# A nanobody against the Pam3 plug gp18 domain

A methionine at the very start of the target chain contributes its flexible, hydrophobic side chain to this site, alongside nonpolar strand residues and several polar loops. The target is a cyanophage baseplate Pam3 plug gp18 domain-containing protein from Pseudomonadota, possibly just one domain of it. The binder is a 124-residue nanobody.

Target sequence: MLIVPLQAIPNQTVTVTLNGQVCQIDVYQTIGGLFVDLYVSNTLIIGGVIAETNNRIVRSAYLGFQGDLAFIDDQSGDEDPYYTGLGTRWNLAYLTPDELAA

Starting nanobody: EVQLLESGGGEVQPGGSLRLSCAASGFTFSNFYMSWYRQAPGKQREWVSYISKGGSTNYAESVKGRFTISRDNAKNTLYLQMSSLRAEDTAVYYCAKDQVINDDSGFVLIADVWGQGTLVTVKP

This is the structural model for those sequences.
């Protein structure tokens, strides 16, 4: 898996190439949780997804995204990500289609 | 810094036994699923076995009944007891720290960190 670098800030946009896909990932903290929007080649794939540790963000291959994204908890406490721990406790991982097919 | 260090590899005759060890550091060992993988020369790395946080085990069909995975959480050590070894078991064996990724049909294990490997050679 590949770690998408994030900063411990409440609102950010990162641009990264994942499996040949030029992605924009918006990560933003609300009172209700941490949320993710994903764009590929300037097209919205999925938006307003609440980040839950160990859960796939996109889930559906028909959305045109190869692979998936998930947050992992490096302390394994099964707690969902909060912005102050981004890049340390909680990391956004990219999972390849081959990793997901295992 | 997460580190995994495999040991216990060597040469063995067919039908022989070896015990592999993996010393883990830099994380709370007891909180993670752990796996063994292997890579034969010229082949892709393949999954061998996993052990859950709670000690539940699973094995690739090719090693079932011959290999036993275990863990000692007090020593931060993963083990693979191999018996009835065959020439096809010749490979570099890797220890891996796993992340569990949930999906609708169950879960997938994704190797987060790999060790450097230990060579097991079963002579023909």
């Amino acid at each position: 898996m590949l770690i998408v670098p994030l900063q411990a800030i409440p609102n950010q946009t990162v641009t990264v190439t994942l499996n040949g896909q030029v992605c924009q990932i918006d990560v933003y903290q609300t009172i209700g949780g941490l949320f993710v929007d994903l764009y590929v080649s300037n097209t919205l794939i999925i938006g307003g997804v609440i980040a839950e540790t160990n859960n796939r963000i996109v889930r559906s291959a028909y959305l045109g995204f190869q692979g998936d994204l998930a947050f992992i908890d490096d302390q394994s406490g099964d707690e969902d990500p909060y912005y102050t721990g981004l890049g340390t406790r909680w990391n956004l991982a990219y999972l390849t289609p081959d990793e997901l097919a295992a | 810094e997460v580190q995994l260090l495999e040991s216990g590899g060597g040469e063995v005759q067919p039908g022989g036994s070896l015990r592999l060890s993996c010393a883990a550091s830099g994380f709370t060992f007891s909180n993670f699923y752990m796996s063994w993988y292997r890579q034969a020369p010229g082949k892709q790395r393949e999954w061998v076995s996993y052990i859950s946080k709670g000690g539940s085990t699973n094995y690739a069909e090719s090693v079932k009944g011959r290999f036993t995975i275990s863990r000692d959480n007090a020593k931060n050590t993963l083990y693979l007891q191999m018996s009835s070894l065959r020439a096809e078991d010749t490979a570099v064996y890797y220890c891996a720290k796993d992340q569990v990724i949930n999906d609708d049909s169950g879960f997938v294990l994704i190797a987060d960190v790999w060790g450097q490997g230990t060579l097991v050679t079963v002579k023909p």

Every structure and binding outcome here comes from computation, and none from experiment. Numbering runs sequentially along each chain, with no antibody scheme. All mutations are in the binder, and each variant is compared with the parent, the best design so far.

## CDR1 and the polar loops

If N31L+F32Y+D103R is introduced, the prediction is impaired binding. In the parent, CDR1 residue F32 rests on target S76, N31 brushes target Q75 and S76, and D103 in CDR3 just reaches target R56. The variant cannot be placed reliably on the target, so its contacts are unknown. An arginine near target R56 could be repelled, but the CDR1 mutations may equally be responsible.

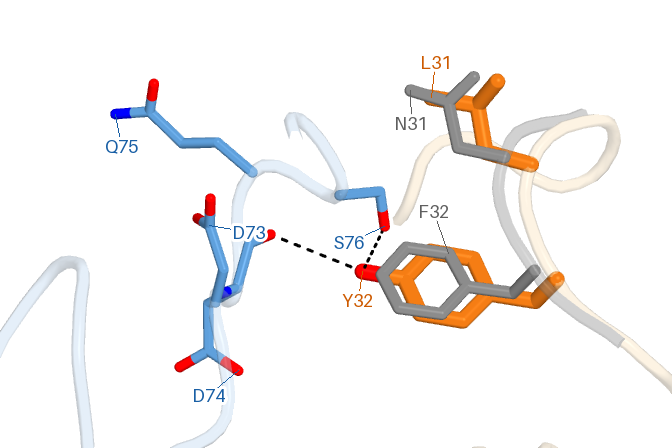
F32Y and N31L beside target D73, D74, Q75 and S76, with old side chains in gray, new ones in orange and target residues in blue. Throughout, dashed lines are the polar contacts of just the one model drawn; the text counts only contacts that most of the models share.

The D104E change seems to do little to predicted binding. D104, in CDR3, forms a salt bridge with target R59, whereas the longer glutamate only grazes it. This suggests that the bridge contributes little, as is common for exposed ion pairs. The parent keeps D104.

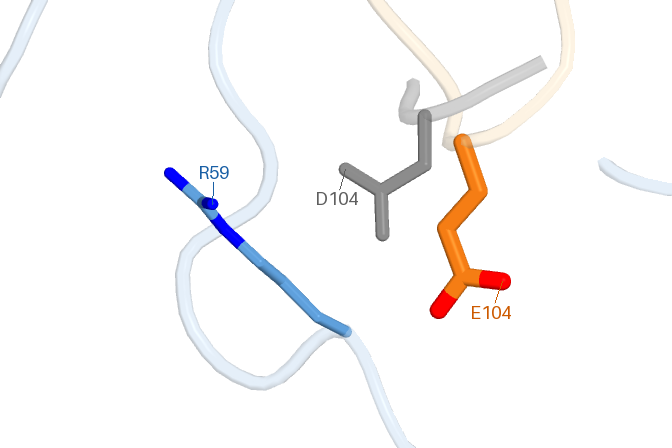
D104E beside target R59.

The computed verdict on N31S is essentially unchanged binding. The asparagine lightly touches target Q75 and S76, and the serine settles against S76. Either small, neutral, polar side chain appears to suit this loop, and N31 stays.

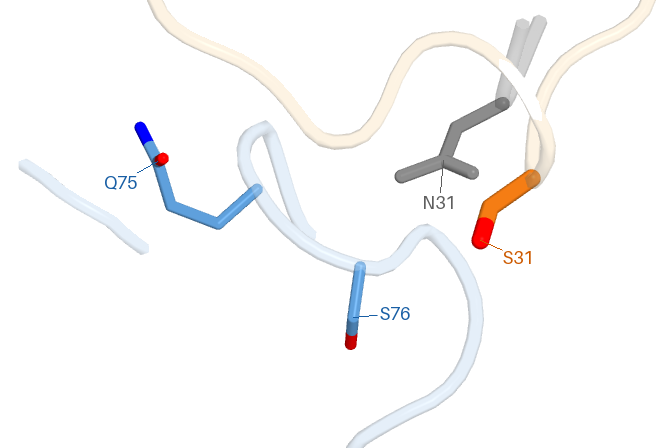
N31S with target Q75 and S76.

## CDR3 and the hydrophobic patch

I110H is a large predicted loss for binding. The parent's isoleucine, in CDR3, lies against target M1, L95 and E99, while the histidine variant yields no trustworthy complex. A branched aliphatic side chain suits methionine and leucine, and a flat, polar ring is probably a poor substitute. The mutation is dropped.

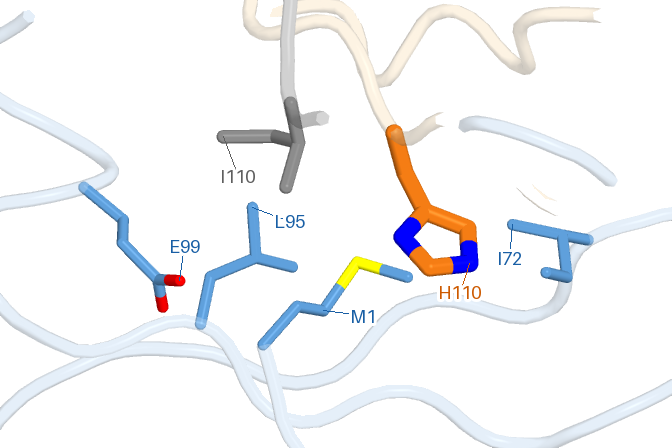
I110H with target M1, I72, L95 and E99.

Once Q99F is made, the binder is expected to grip the target more tightly than the parent does. The glutamine in CDR3 leans on target I72, and phenylalanine keeps that contact while also reaching target M1 and D74. The ring likely covers the nonpolar surface better than an amide, enough to outweigh binder F32 coming off target S76. This variant becomes the parent.

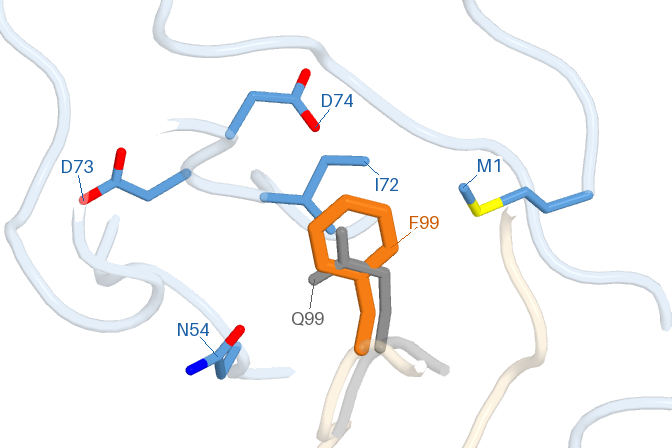
Q99F with target M1, N54, I72, D73 and D74.

## The flanks of CDR3

With D98A+V100K+V108I introduced, predicted binding stays about the same. Binder position 98 has no lasting target contact with either side chain, and position 100 only skims target N54 before and after. V108 sits at the fringe of target E99, L100 and A102, and the larger isoleucine makes firmer contact with L100. The set brings no net benefit and is not kept.

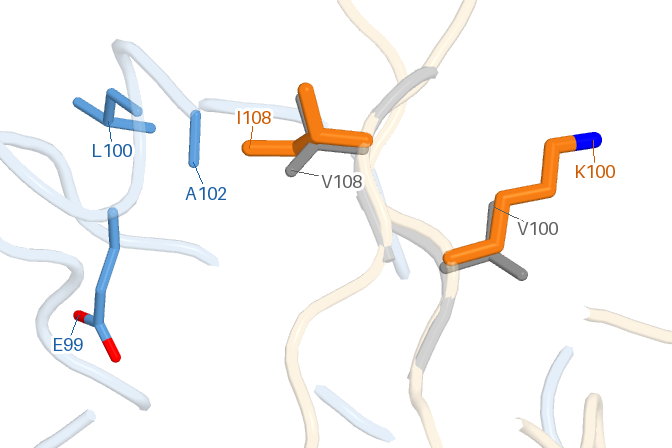
V108I and V100K, with target E99, L100 and A102.

The T28S+D103Y+D104K change seems to hurt modelled binding. Where D103 only grazes target R56, tyrosine lies against it and hydrogen-bonds to the backbone of target L100. However, S28 in CDR1 loses a faint contact with target Q75, and K104 loses one with target R59, which D104 only brushes in this parent. Charge reversal near an arginine is a plausible cost, though nothing isolates it. The parent stands.

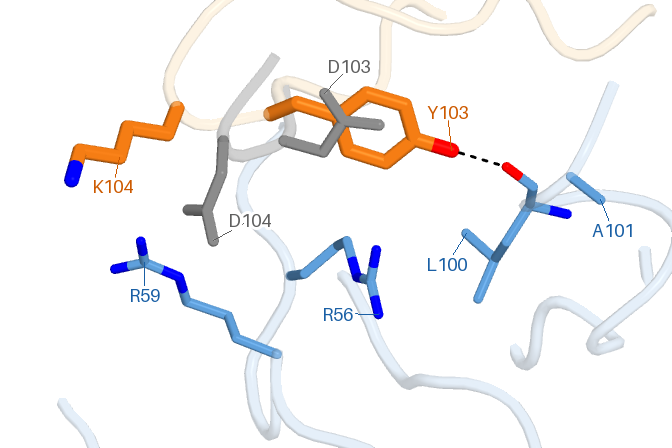
D103Y and D104K with target R56, R59, L100 and A101.

The verdict on V100K alone is no real change in predicted binding. Valine and lysine both make only glancing contact with target N54, so the position appears to have room for a long, charged side chain. The parent retains valine.

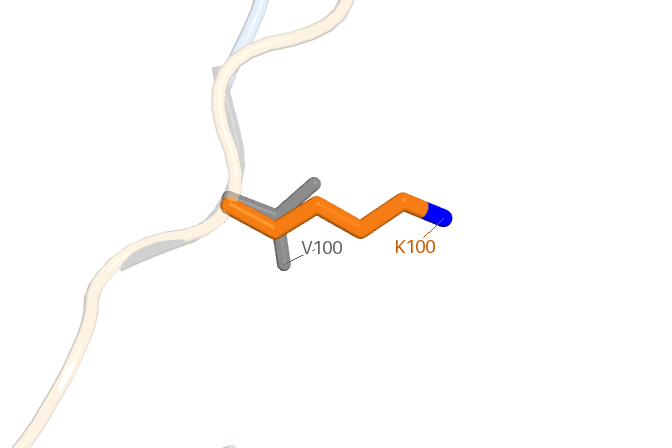
V100K, with no target residue close enough to be drawn.

V100G is a loss for computed binding. The light touch on target N54 persists, but contacts shift elsewhere. Binder T28 gains a backbone hydrogen bond with target Q75, N31 moves its hydrogen bond from the backbone of target Q75 to that of S76, and F32 meets target S76. K53, in CDR2, loses its salt bridge with target D78. These exchanges do not clearly explain the result; glycine may simply leave CDR3 too flexible. It is discarded.

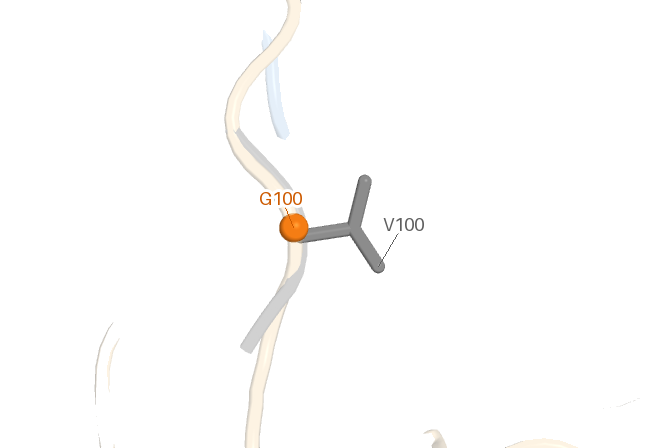
V100G, with no target residue within drawing range.

## The acidic loop and the rim of the site

Once N31D is made, the binder is predicted to hold the target more loosely than the parent does. In this parent, N31 touches target S76 and hydrogen-bonds to the backbone of target Q75. Aspartate keeps the touch but loses the bond. It lacks the amide's donor group and brings negative charge to a target loop that already carries D74 and D78. Since neutral serine is tolerated in the starting design, charge is a likely part of the problem. N31 stays.

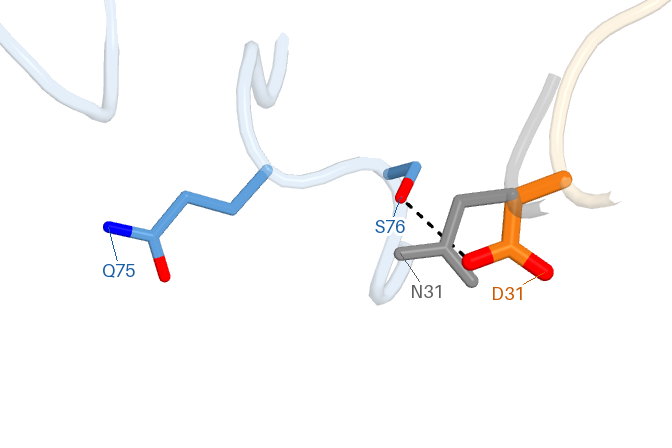
N31D beside target Q75 and S76.

If F32Q+F99Y+N102D is introduced, binding is expected to suffer. F32 lies against target D74, Q75 and G77, and glutamine trades this for a hydrogen bond to target S76. Y99 retains target M1 and I72 but not D74. D102 keeps the backbone pairing with target N54 but drops the hydrogen bond to target N55.

Elsewhere, binder D103 gains contacts with target N55 and R56, while K97 loses its salt bridge with target D74 and I110 comes off target M1. Binder D112 also moves away from the like-charged target D74. Poorer packing around target M1 and D74 may outweigh the gains, but no single mutation can be blamed, and none is kept.

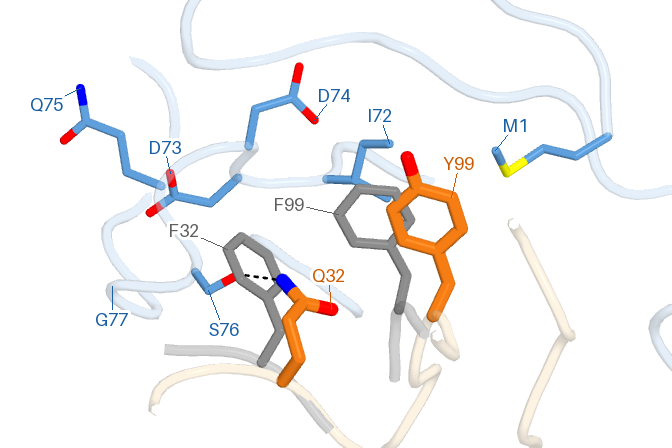
F99Y and F32Q with target M1, I72, D73, D74, Q75, S76 and G77.

The V108F change appears to weaken predicted binding. Phenylalanine presses on target L100, where valine only skirts target E99, L100 and A102. Across the interface, binder G26 and T28 gain hydrogen bonds with target Q75, N31 loses its hold on target Q75 and S76, and K53 loses its bridge to target D78. Isoleucine reaches the same leucine without net harm in the earlier combination, so the bulkier ring may be nudging the binder out of position. V108 stays.

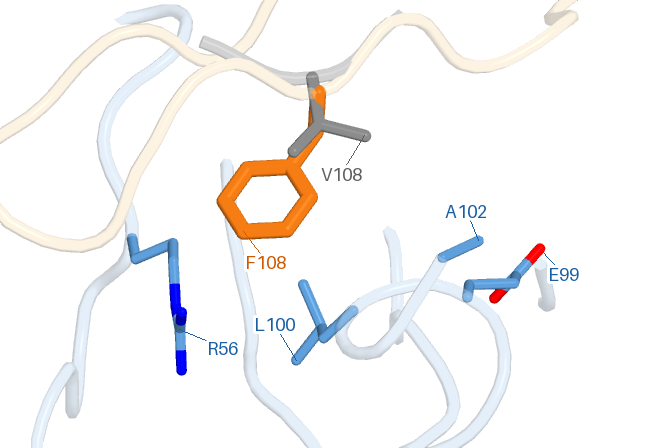
V108F with target R56, E99, L100 and A102.

For V100T, the modelled verdict is roughly unchanged binding. Threonine, branched like valine, likewise just brushes target N54. Binder T28 gains hydrogen bonds with target Q75, N31 swaps its contacts for a bond to the backbone of target S76, and K53 parts from target D78. Similar shifts accompany V100G and V108F, so they are unlikely to explain those losses on their own. The parent is unchanged.

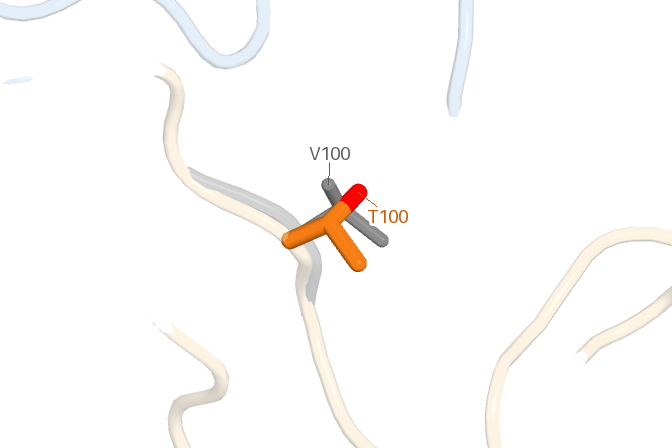
V100T, with no target residue near enough to appear.

F32W is a predicted loss for binding. Phenylalanine spans target D74, Q75 and G77, whereas tryptophan keeps only D74, and the salt bridge from binder K97 to that aspartate disappears. The larger ring probably fits the loop less well and disturbs the neighbouring ion pair. F32 is retained.

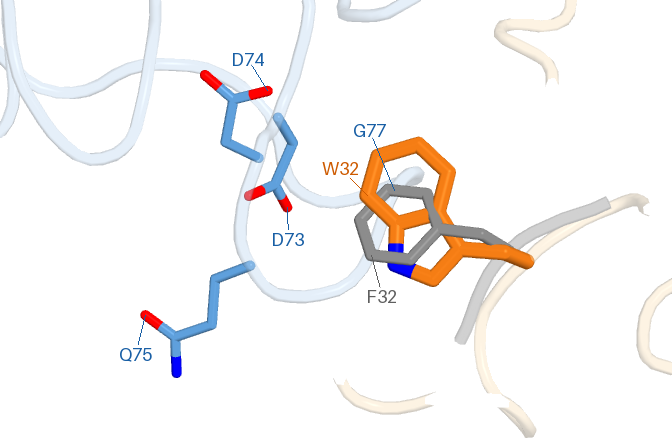
F32W with target D73, D74, Q75 and G77.

## CDR3 and its neighbours across the target's strands

Once D98I+V100K+A111V is made, the binder is expected to hold the target more firmly than the parent does. The mutated CDR3 residues do little directly: position 98 still makes no steady contact, position 100 still grazes target N54, and V111 gains only a light touch on target M1. Their neighbours change more. Binder I101 shifts from target R56 to A70, D103 settles on target R56, and V108 closes on target L100.

The set may therefore work by reshaping the loop. V100K is neutral alone, which points to D98I, A111V or the combination. All three mutations pass into the new parent.

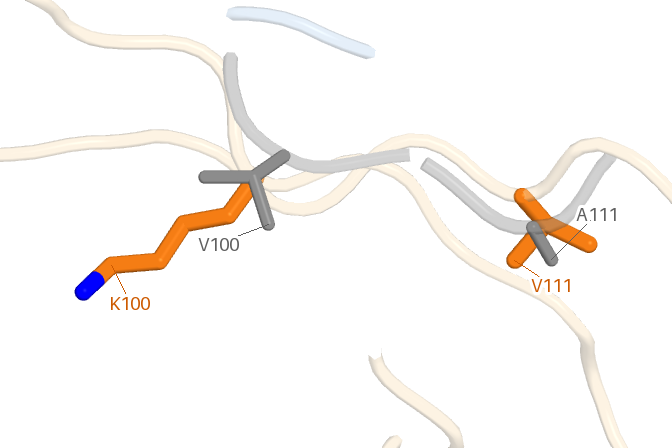
V100K and A111V, with no target residue close enough to be drawn.

If N31D+K53R+I110L is introduced, computed binding is impaired. D31 lies against target Q75 and S76 but lacks the asparagine's hydrogen bond to the Q75 backbone. R53 preserves the salt bridge with target D78, and L110 keeps target M1 and L95 while losing E99. N31D is harmful alone and could account for the result, leaving the other two mutations unresolved. The set is dropped.

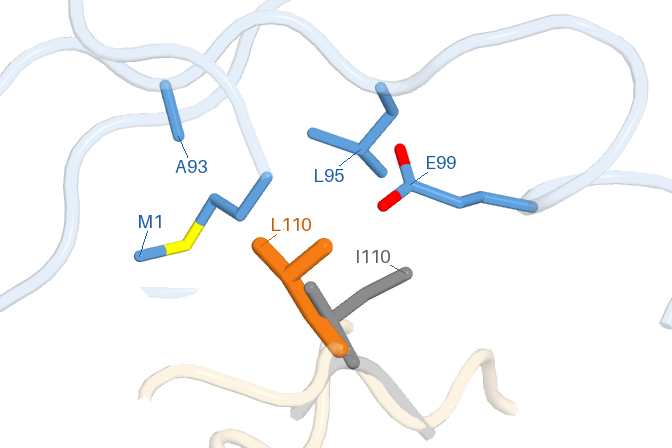
I110L with target M1, A93, L95 and E99.

The I101P change seems to help predicted binding. Isoleucine sits against target N54, N55, A70 and L95, while proline only brushes target N54 and R56, so local packing does not explain the gain. In CDR1, F27 now rests on target D74, and T28 hydrogen-bonds to the backbones of target D74 and Q75. Binder K53 loses target D78, and V108 loses target L100. Proline restricts the backbone and may hold CDR3 in a shape that lets CDR1 seat better. This variant becomes the parent.

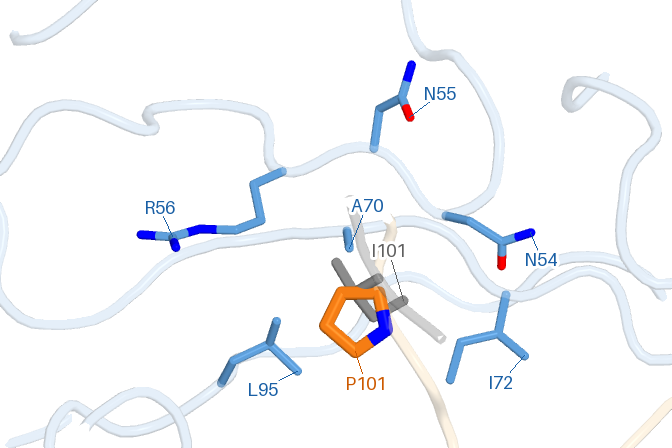
I101P with target N54, N55, R56, A70, I72 and L95.

The predicted verdict on K97W is greatly reduced binding. K97, at the base of CDR3, forms a salt bridge with target D74, and the tryptophan variant has no dependable placement on the target. Tryptophan cannot supply the charge, and its bulk may also crowd the site. The parent keeps K97.

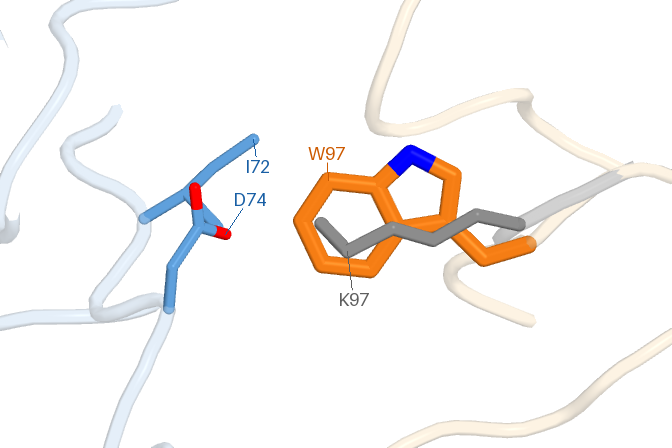
K97W laid onto the parent's pose, with target I72 and D74.

## The whole interface

The best design is the I101P variant, which carries D98I+Q99F+V100K+I101P+A111V relative to the start. Its predicted binding is far better than the starting nanobody's, and its interface is modelled with confidence.

Final nanobody: EVQLLESGGGEVQPGGSLRLSCAASGFTFSNFYMSWYRQAPGKQREWVSYISKGGSTNYAESVKGRFTISRDNAKNTLYLQMSSLRAEDTAVYYCAKIFKPNDDSGFVLIVDVWGQGTLVTVKP

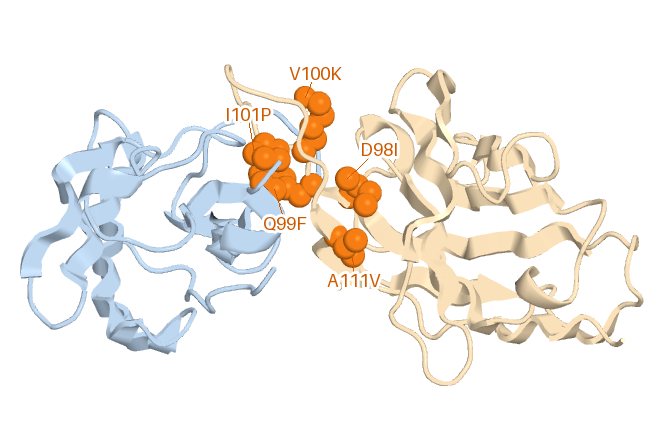
The final complex, with the target in pale blue, the binder in pale orange and side chains that differ from the start as orange spheres.

The predictions favor hydrophobic cover for the patch around target M1, I72 and L95. Binder F99 spans all three and reaches target N54 and A70, while aliphatic I110 lies against target M1, L95 and E99.

At the acidic loop, they favor a positive K97 paired with target D74, phenylalanine at binder position 32 against target I72 and D74, and a small, neutral, polar residue at position 31. Binder F27, T28 and N31 complete this side through packing and hydrogen bonds to the target backbone. Binder D112 touches target M1 but remains near the like charge of target D74, and no variant tests it.

Along the other polar loop, binder N102 pairs with the backbone of target N54 and hydrogen-bonds to N55, while D103 forms a salt bridge with target R56. CDR3 shape appears to matter too: proline is favored at 101, as is the combination of I98, K100 and V111. The starting salt bridges from binder K53 and D104 seem dispensable.

The predictions argue against histidine at 110 and tryptophan at 97 above all, and also against aspartate at 31, glycine at 100, tryptophan at 32 and phenylalanine at 108. They favor a binder that covers the hydrophobic patch closely and meets target D74 with a positive charge, without crowding the loop around it.